Designing a minibinder for an Sm domain-containing protein from Tylenchomorpha

Target sequence: MSITLGLFLQESLGSVVVIELKDETAIEGKIVFAEPKSLNIELSDIVVYRRGIKKIRPVFLQTLFIKGRYIRFIHFEDYQSVLNLLKKSLRKK

Starting binder sequence: MTEKQKKILEHNIEVGKLFAAVQGREFTEEDKEDVKRVVDEAFKSPFGDELIERSGKFVVIELDN

In silico complex, binder last:
Amino acid sequence: MSITLGLFLQESLGSVVVIELKDETAIEGKIVFAEPKSLNIELSDIVVYRRGIKKIRPVFLQTLFIKGRYIRFIHFEDYQSVLNLLKKSLRKK
Amino acid sequence: MTEKQKKILEHNIEVGKLFAAVQGREFTEEDKEDVKRVVDEAFKSPFGDELIERSGKFVVIELDN
């Protein structure tokens, strides 16, 4: 899964994702860079939510680099876009 | 499980099948159970209710580092 996921993330540049970290912080942003092996990811246009608590004000950032080892979940908001990218990858085979 | 949650699970299973196909491997019953576990854990995570409400179509990928 890991190398295939890294390549998928590189094909997903420009997509908005929500990354949940192992400390339960949620980070919403647009993917601008992804390293295939490490799964280190750089985001732009960032909104940070601590532990998903709606009453805590979100923090806004222009850019953020996240080490892959801190990431628990990556959420893609648009299922159809994910399907289309994967189907395109299958055609290249 | 709500209708939204069922739909999200179905979507994630289909994505899992496609990932396996891209990798040139079979999508096994073990893979299906792993998808169910990951999705269930995402529903229970602190941001889970927000994701369900926002999208109803999200795809979740767990990093196992």
């Amino acid at each position: 899964m890991s190398i295939t996921l890294g390549l998928f993330l590189q094909e997903s540049l420009g997509s908005v994702v929500v990354i949940e970290l192992k400390d339960e912080t949620a980070i919403e942003g647009k993917i601008v860079f992804a390293e295939p092996k490490s799964l280190n990811i750089e985001l732009s246009d960032i909104v940070v939510y601590r532990r998903g608590i709606k009453k805590i004000r979100p923090v806004f950032l222009q850019t953020l680099f996240i080490k892959g080892r801190y990431i628990r979940f990556i959420h893609f908001e648009d299922y159809q876009s994910v399907l289309n990218l994967l189907k395109k990858s299958l055609r290249k085979k | 499980m709500t209708e939204k949650q069922k739909k999200i699970l179905e979507h994630n299973i289909e994505v899992g099948k496609l990932f396996a196909a891209v990798q040139g491997r079979e999508f096994t019953e073990e893979d299906k159970e792993d998808v169910k576990r990951v999705v269930d854990e995402a529903f229970k995570s602190p941001f889970g209710d927000e994701l369900i409400e926002r999208s109803g179509k999200f795809v979740v990928i767990e990093l196992d580092n």

All structures and binding outcomes here are computed predictions, not laboratory measurements.

1. How does F19I/K57E/N65Q compare with the starting binder, the first baseline? Result: It ranks worse. F19, in the first helix, lies against target T4, F8 and L86, whereas the smaller isoleucine keeps only L86. In the loop, E57 loses the backbone hydrogen bond to target Y79. At the end of the binder's strand, Q65 gives up hydrogen bonds to target K22 and G68. Any of these losses could contribute.

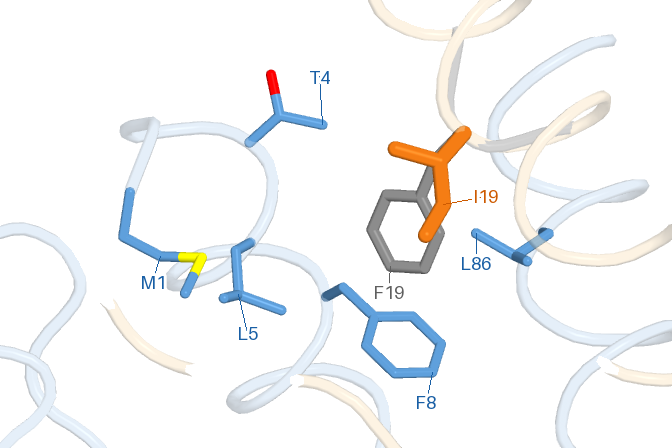
F19I near target T4, F8 and L86, with the old side chain gray, the new one orange and target residues blue. Throughout, dashed lines are the polar contacts of just the one model drawn; some don't hold up in repeat predictions, and the text doesn't count them.

2. What does E41R/L51N, in the second and third helices, do? Result: Predicted affinity decreases. E41 forms a salt bridge with target R72, so arginine replaces an attraction with neighboring positive charges. N51 hydrogen-bonds to target H75 but loses leucine's hydrophobic contact with target V18. The new bond probably cannot repay these losses.

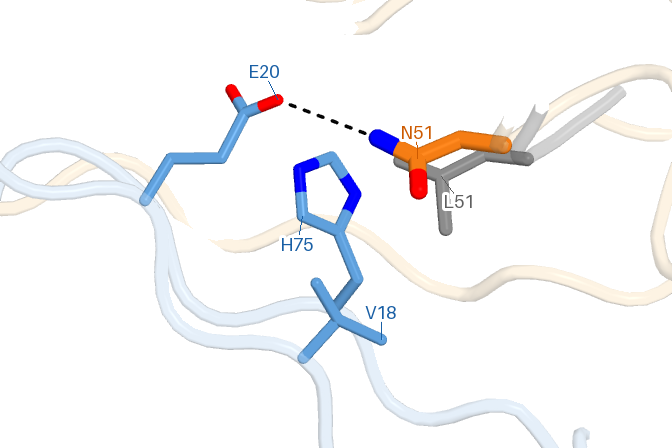
L51N beside target V18, E20 and H75.

3. How does F47W/V60T, in the third helix and the strand, fare? Result: This candidate outperforms the baseline in silico and replaces it. Like phenylalanine, W47 rests on target E20, A26 and Y49, though it loses target V18. Threonine is similar in shape to valine, so T60 stays against target F73 and H75 while adding a hydrogen bond to H75. That bond is a plausible benefit, but neither mutation is tested alone.

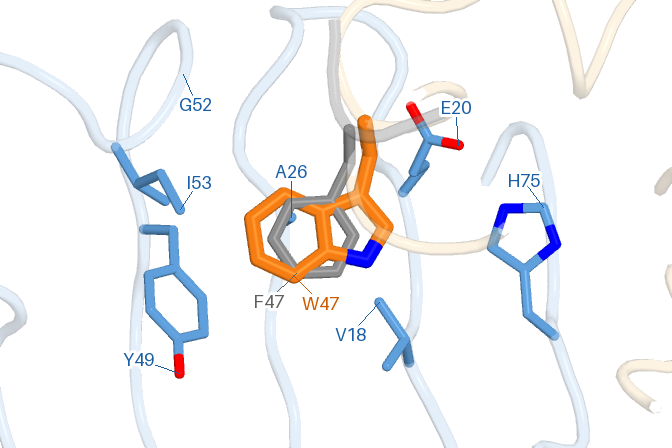
F47W among target V18, E20, A26 and Y49.

4. Does K57E/V59L, in the loop and the adjoining strand, help or hurt? Result: The candidate is expected to be a weaker binder. E57 touches target Y79 but again lacks the backbone hydrogen bond, perhaps because its negative charge sits poorly near target E77 and D78. L59 preserves backbone pairing with target F76, while its side chain shifts from target Y79 to F76 and V82.

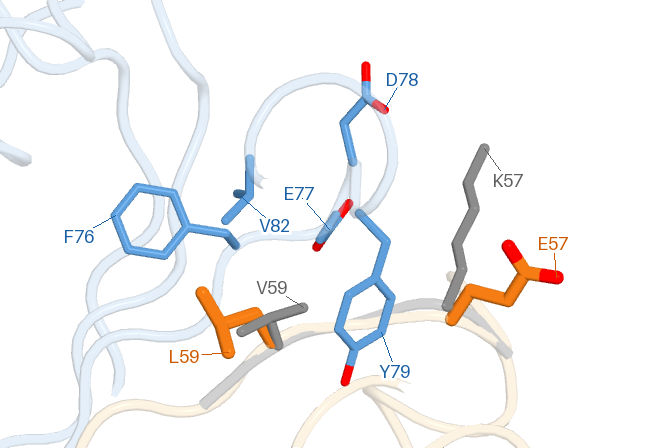
V59L and K57E near target F76, E77, D78, Y79 and V82.

5. What follows from S45K/P46M/I61K, which alters the loop before the third helix and the strand? Result: It ranks far worse, and its placement on the target is too uncertain to read contacts from. In the baseline, S45 hydrogen-bonds to target E20, P46 touches target E24, and I61 nestles against target L5, F8 and F76. A charged lysine in that hydrophobic site is a likely problem, although the loop mutations may also matter.

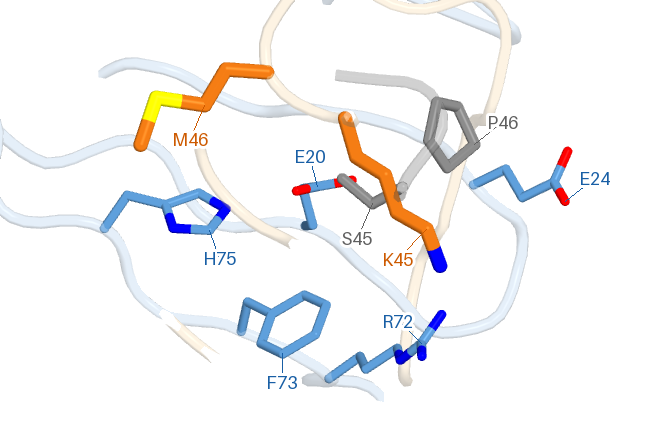
P46M and S45K near target E20, E24 and R72, with the candidate laid onto the baseline's pose.

6. Where does L18I/E41K/F58S stand against the baseline? Result: Predicted affinity decreases sharply. In the first helix, I18 keeps target L83 and L86 but trades K87 for L90. K41 contacts target F73 and forfeits the salt bridge to R72. In the loop before the strand, F58 leans on target E77, which the small serine only grazes. The lost charge pair and lost aromatic bulk are both plausible causes.

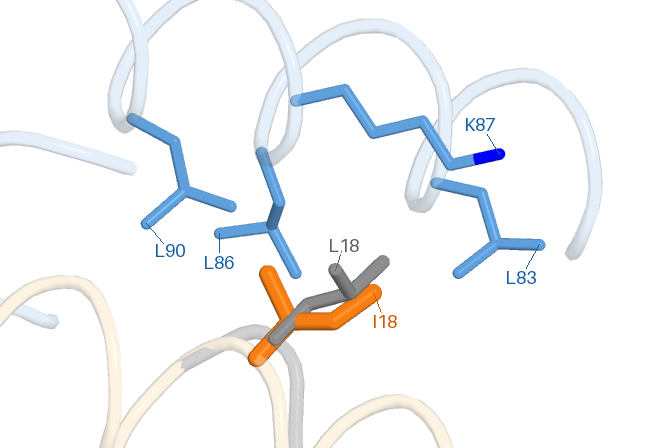
L18I beside target L83, L86, K87 and L90.

7. What happens with F19M/E41W/I61Y? Result: It underperforms in silico by a wide margin. M19 retains target F8 and L86 but loses T4, and W41 exchanges the salt bridge with target R72 for contact with F73. Y61 keeps its backbone bond to target I74 and its contacts with L5 and F76, but loses F8. A large ring bearing a hydroxyl may suit this hydrophobic site less well than isoleucine.

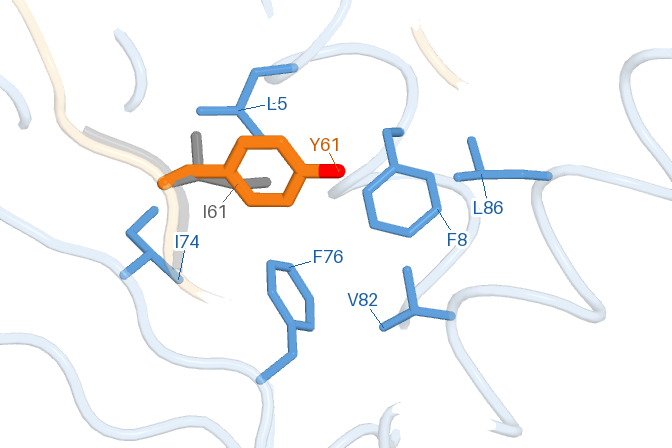
I61Y among target L5, F8, I74 and F76.

8. How does A21I/L63E, in the first helix and the strand, rank? Result: It ranks far worse, with no reliable prediction of how the chains meet. In the baseline, A21 touches target L90, and L63 sits in a hydrophobic pocket formed by target L5, L39, I71 and I74. Burying a carboxylate there would be costly, making L63E the likelier cause, though A21I cannot be excluded.

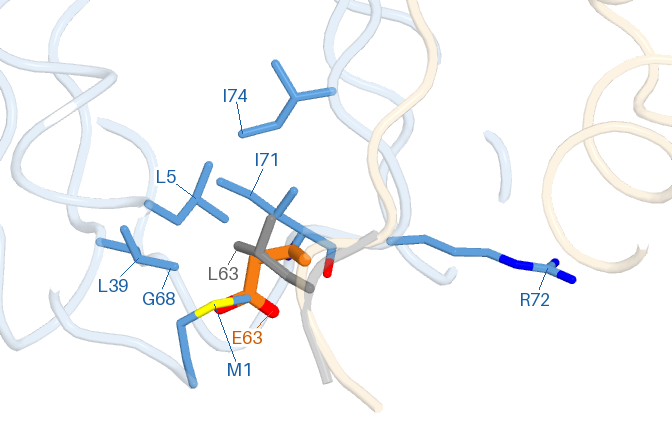
L63E with target L5, L39, I71 and I74.

9. What is the effect of L51Q/R54A/F58L, in the third helix and the following loop? Result: A much weaker binder is expected. L51 covers target V18 and H75, and R54 forms salt bridges with target E28 and E77. Neither replacement maintains contact with the target, while L58 touches target H75 instead of E77. Removing hydrophobic and electrostatic contacts together probably loosens this helix's hold.

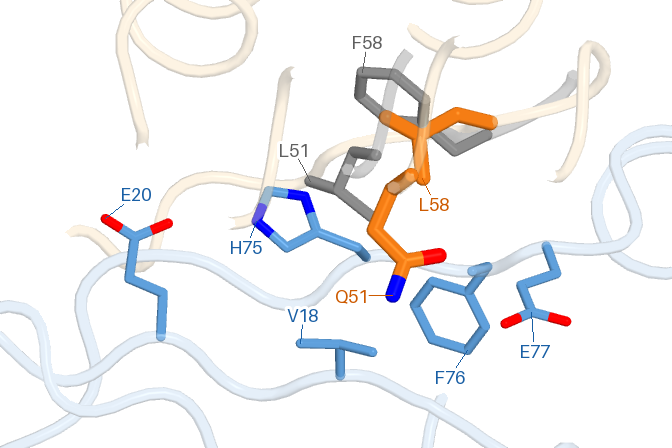
F58L and L51Q near target V18, H75 and E77.

10. How does the first helix respond to H11E/F19Y? Result: Predicted affinity decreases. E11 still touches target Y79, as histidine does. Y19 hydrogen-bonds to the backbone of target L5 but loses phenylalanine's packing against target T4, F8 and L86. Binder K57 also loses its backbone bond to target Y79. Although binder V22 and Q23 gain contacts, the exchange suggests that nonpolar packing is more useful at position 19 than a hydrogen bond.

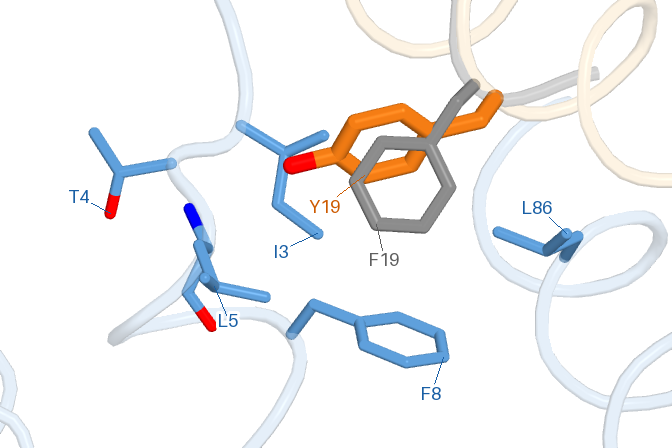
F19Y near target T4, L5, F8 and L86.

11. Is L18I/E50R/F58M favored over the baseline? Result: It ranks far worse. I18 holds target L83 and L86 but again loses K87, and M58 shifts from target E77 to H75. In the third helix, R50 reaches target Y49, where glutamate has no lasting contact. These modest changes do not readily explain so large a drop.

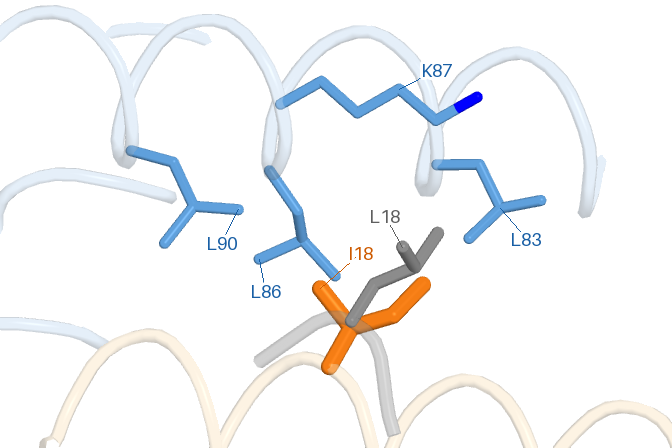
L18I alongside target L83, L86 and K87.

12. What does the model make of A21M/Q23H/F58L? Result: The candidate underperforms heavily in silico. M21 contacts target L90, just as alanine does. At the end of the first helix, H23 stays against target T4 but lacks glutamine's hydrogen bonds to target S2 and T4. L58 only brushes target E77. The missing hydrogen bonds and the missing phenyl ring could both contribute.

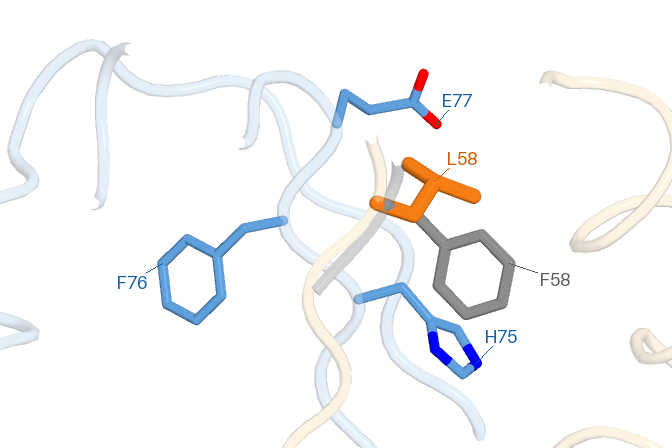
F58L near target H75, F76 and E77.

13. How does F58V/T60V, which restores the original valine at position 60, compare? Result: It ranks worse. V60 still lies against target F73 and H75 but cannot hydrogen-bond through its side chain, and V58 contacts target H75 in place of E77. This fits a useful role for threonine's hydroxyl, but the accompanying F58V prevents a clean test.

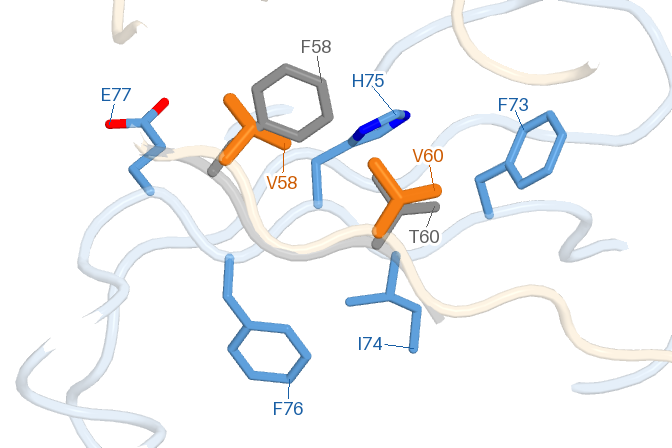
T60V and F58V beside target F73, H75 and E77.

14. What comes of V22L/Q23E/K57N, in the first helix and the loop before the strand? Result: Predicted affinity increases, and this candidate becomes the baseline. The longer L22 keeps target L90 and adds T4, S89 and a backbone hydrogen bond to K93. E23 retains the hydrogen bond to target S2, though not the one to T4. Neutral N57 preserves the backbone bond to target Y79 and also packs against that residue. Broader packing may explain the gain, but the mutations' shares cannot be separated.

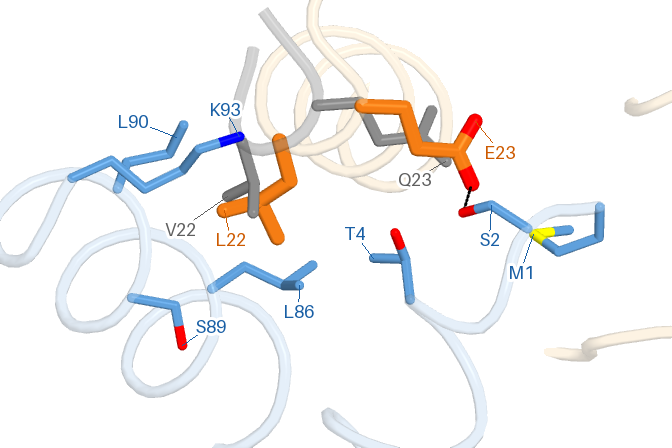
V22L and Q23E near target S2, T4, S89, L90 and K93.

15. How do the aromatic replacements in E23Y/F58W perform? Result: The candidate is expected to be a weaker binder. Y23 trades the hydrogen bond to target S2 for packing and a backbone bond at target M1. W58 spreads over target V18, H75, F76 and E77, where the baseline's F58 makes only glancing contact. However, binder S55 loses its hydrogen bond to target E77, and binder F19 and N57 lose packing. The larger rings may gain contacts at their neighbors' expense.

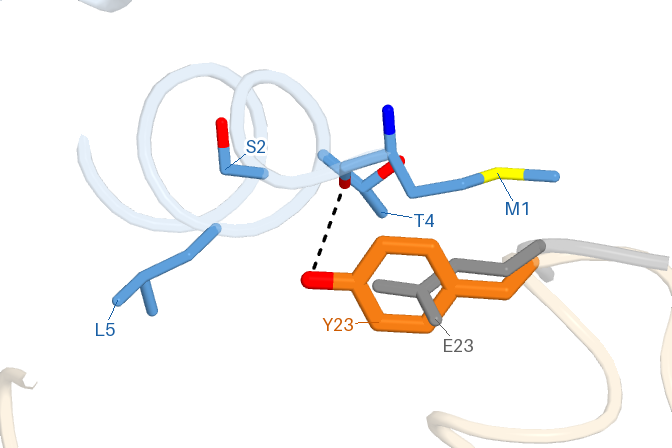
E23Y beside target M1, S2 and T4.

16. Where does H11K/F58Y/E62D rank? Result: It ranks far worse. K11 remains against target Y79, Y58 gains a hydrogen bond to target E77, and D62, in the strand, adds a salt bridge with target R72. Against this, binder S55 and N65 lose hydrogen bonds to target E77 and K22, respectively, and N57 no longer packs against target Y79. The contacts alone do not account for the size of the decline.

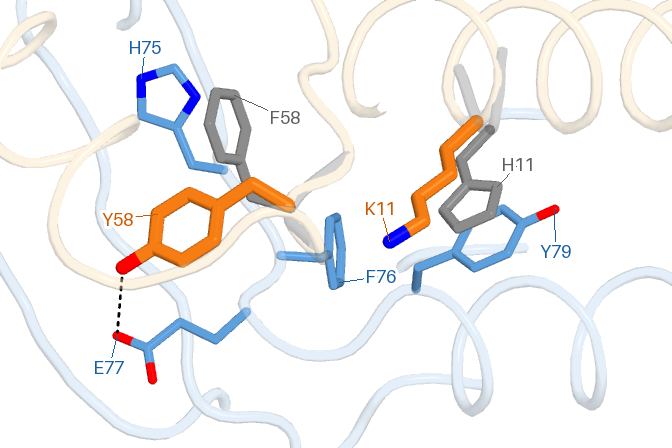
F58Y and H11K near target H75, E77 and Y79.

The best design is candidate 14, which carries V22L/Q23E/F47W/K57N/V60T. It ranks far better than the starting binder, and its interface is predicted with confidence.

Final binder sequence: MTEKQKKILEHNIEVGKLFAALEGREFTEEDKEDVKRVVDEAFKSPWGDELIERSGNFVTIELDN

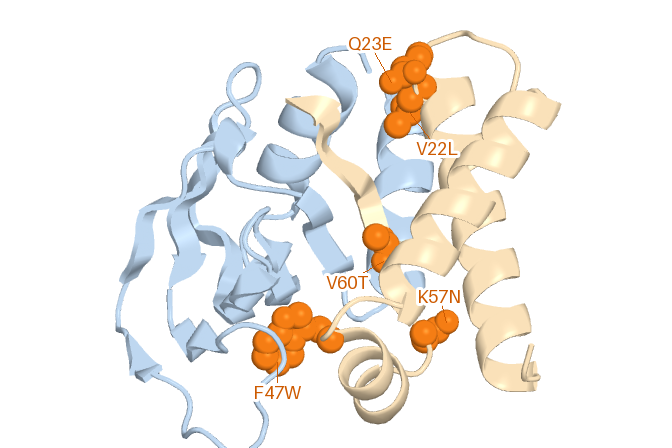
The final complex, with the target pale blue, the binder pale orange and side chains that differ from the start as orange spheres.

What does this target want from a binder? Every candidate combines mutations, so preferences at single positions are inferences. The predictions favor a binder strand whose V59, I61 and L63 pair through their backbones with target F76, I74 and R72. Aliphatic side chains at binder positions 61 and 63 fill the hydrophobic surface around target L5, while threonine at 60 offers both packing and a hydrogen bond to target H75.

In the binder's first helix, the predictions favor hydrophobic V15, L18, F19 and L22 against target F8, V82, L86 and L90, followed by a side chain at 23 that can hydrogen-bond to target S2. Elsewhere, they favor an aromatic residue at binder position 47 over target A26 and Y49, leucine at 51 over target V18, and neutral asparagine at 57 beside target Y79. Binder E41 complements the charge of target R72, and binder R54 those of target E28 and E77. Phenylalanine is best retained at 58 despite its light contact, since every candidate replacing it ranks lower.

The predictions argue against charges at binder positions 61 and 63, polar replacements at 19 and 51, glutamate at 57, and breaking the salt bridges at 41 and 54. They also caution against adding a contact at the cost of established ones nearby.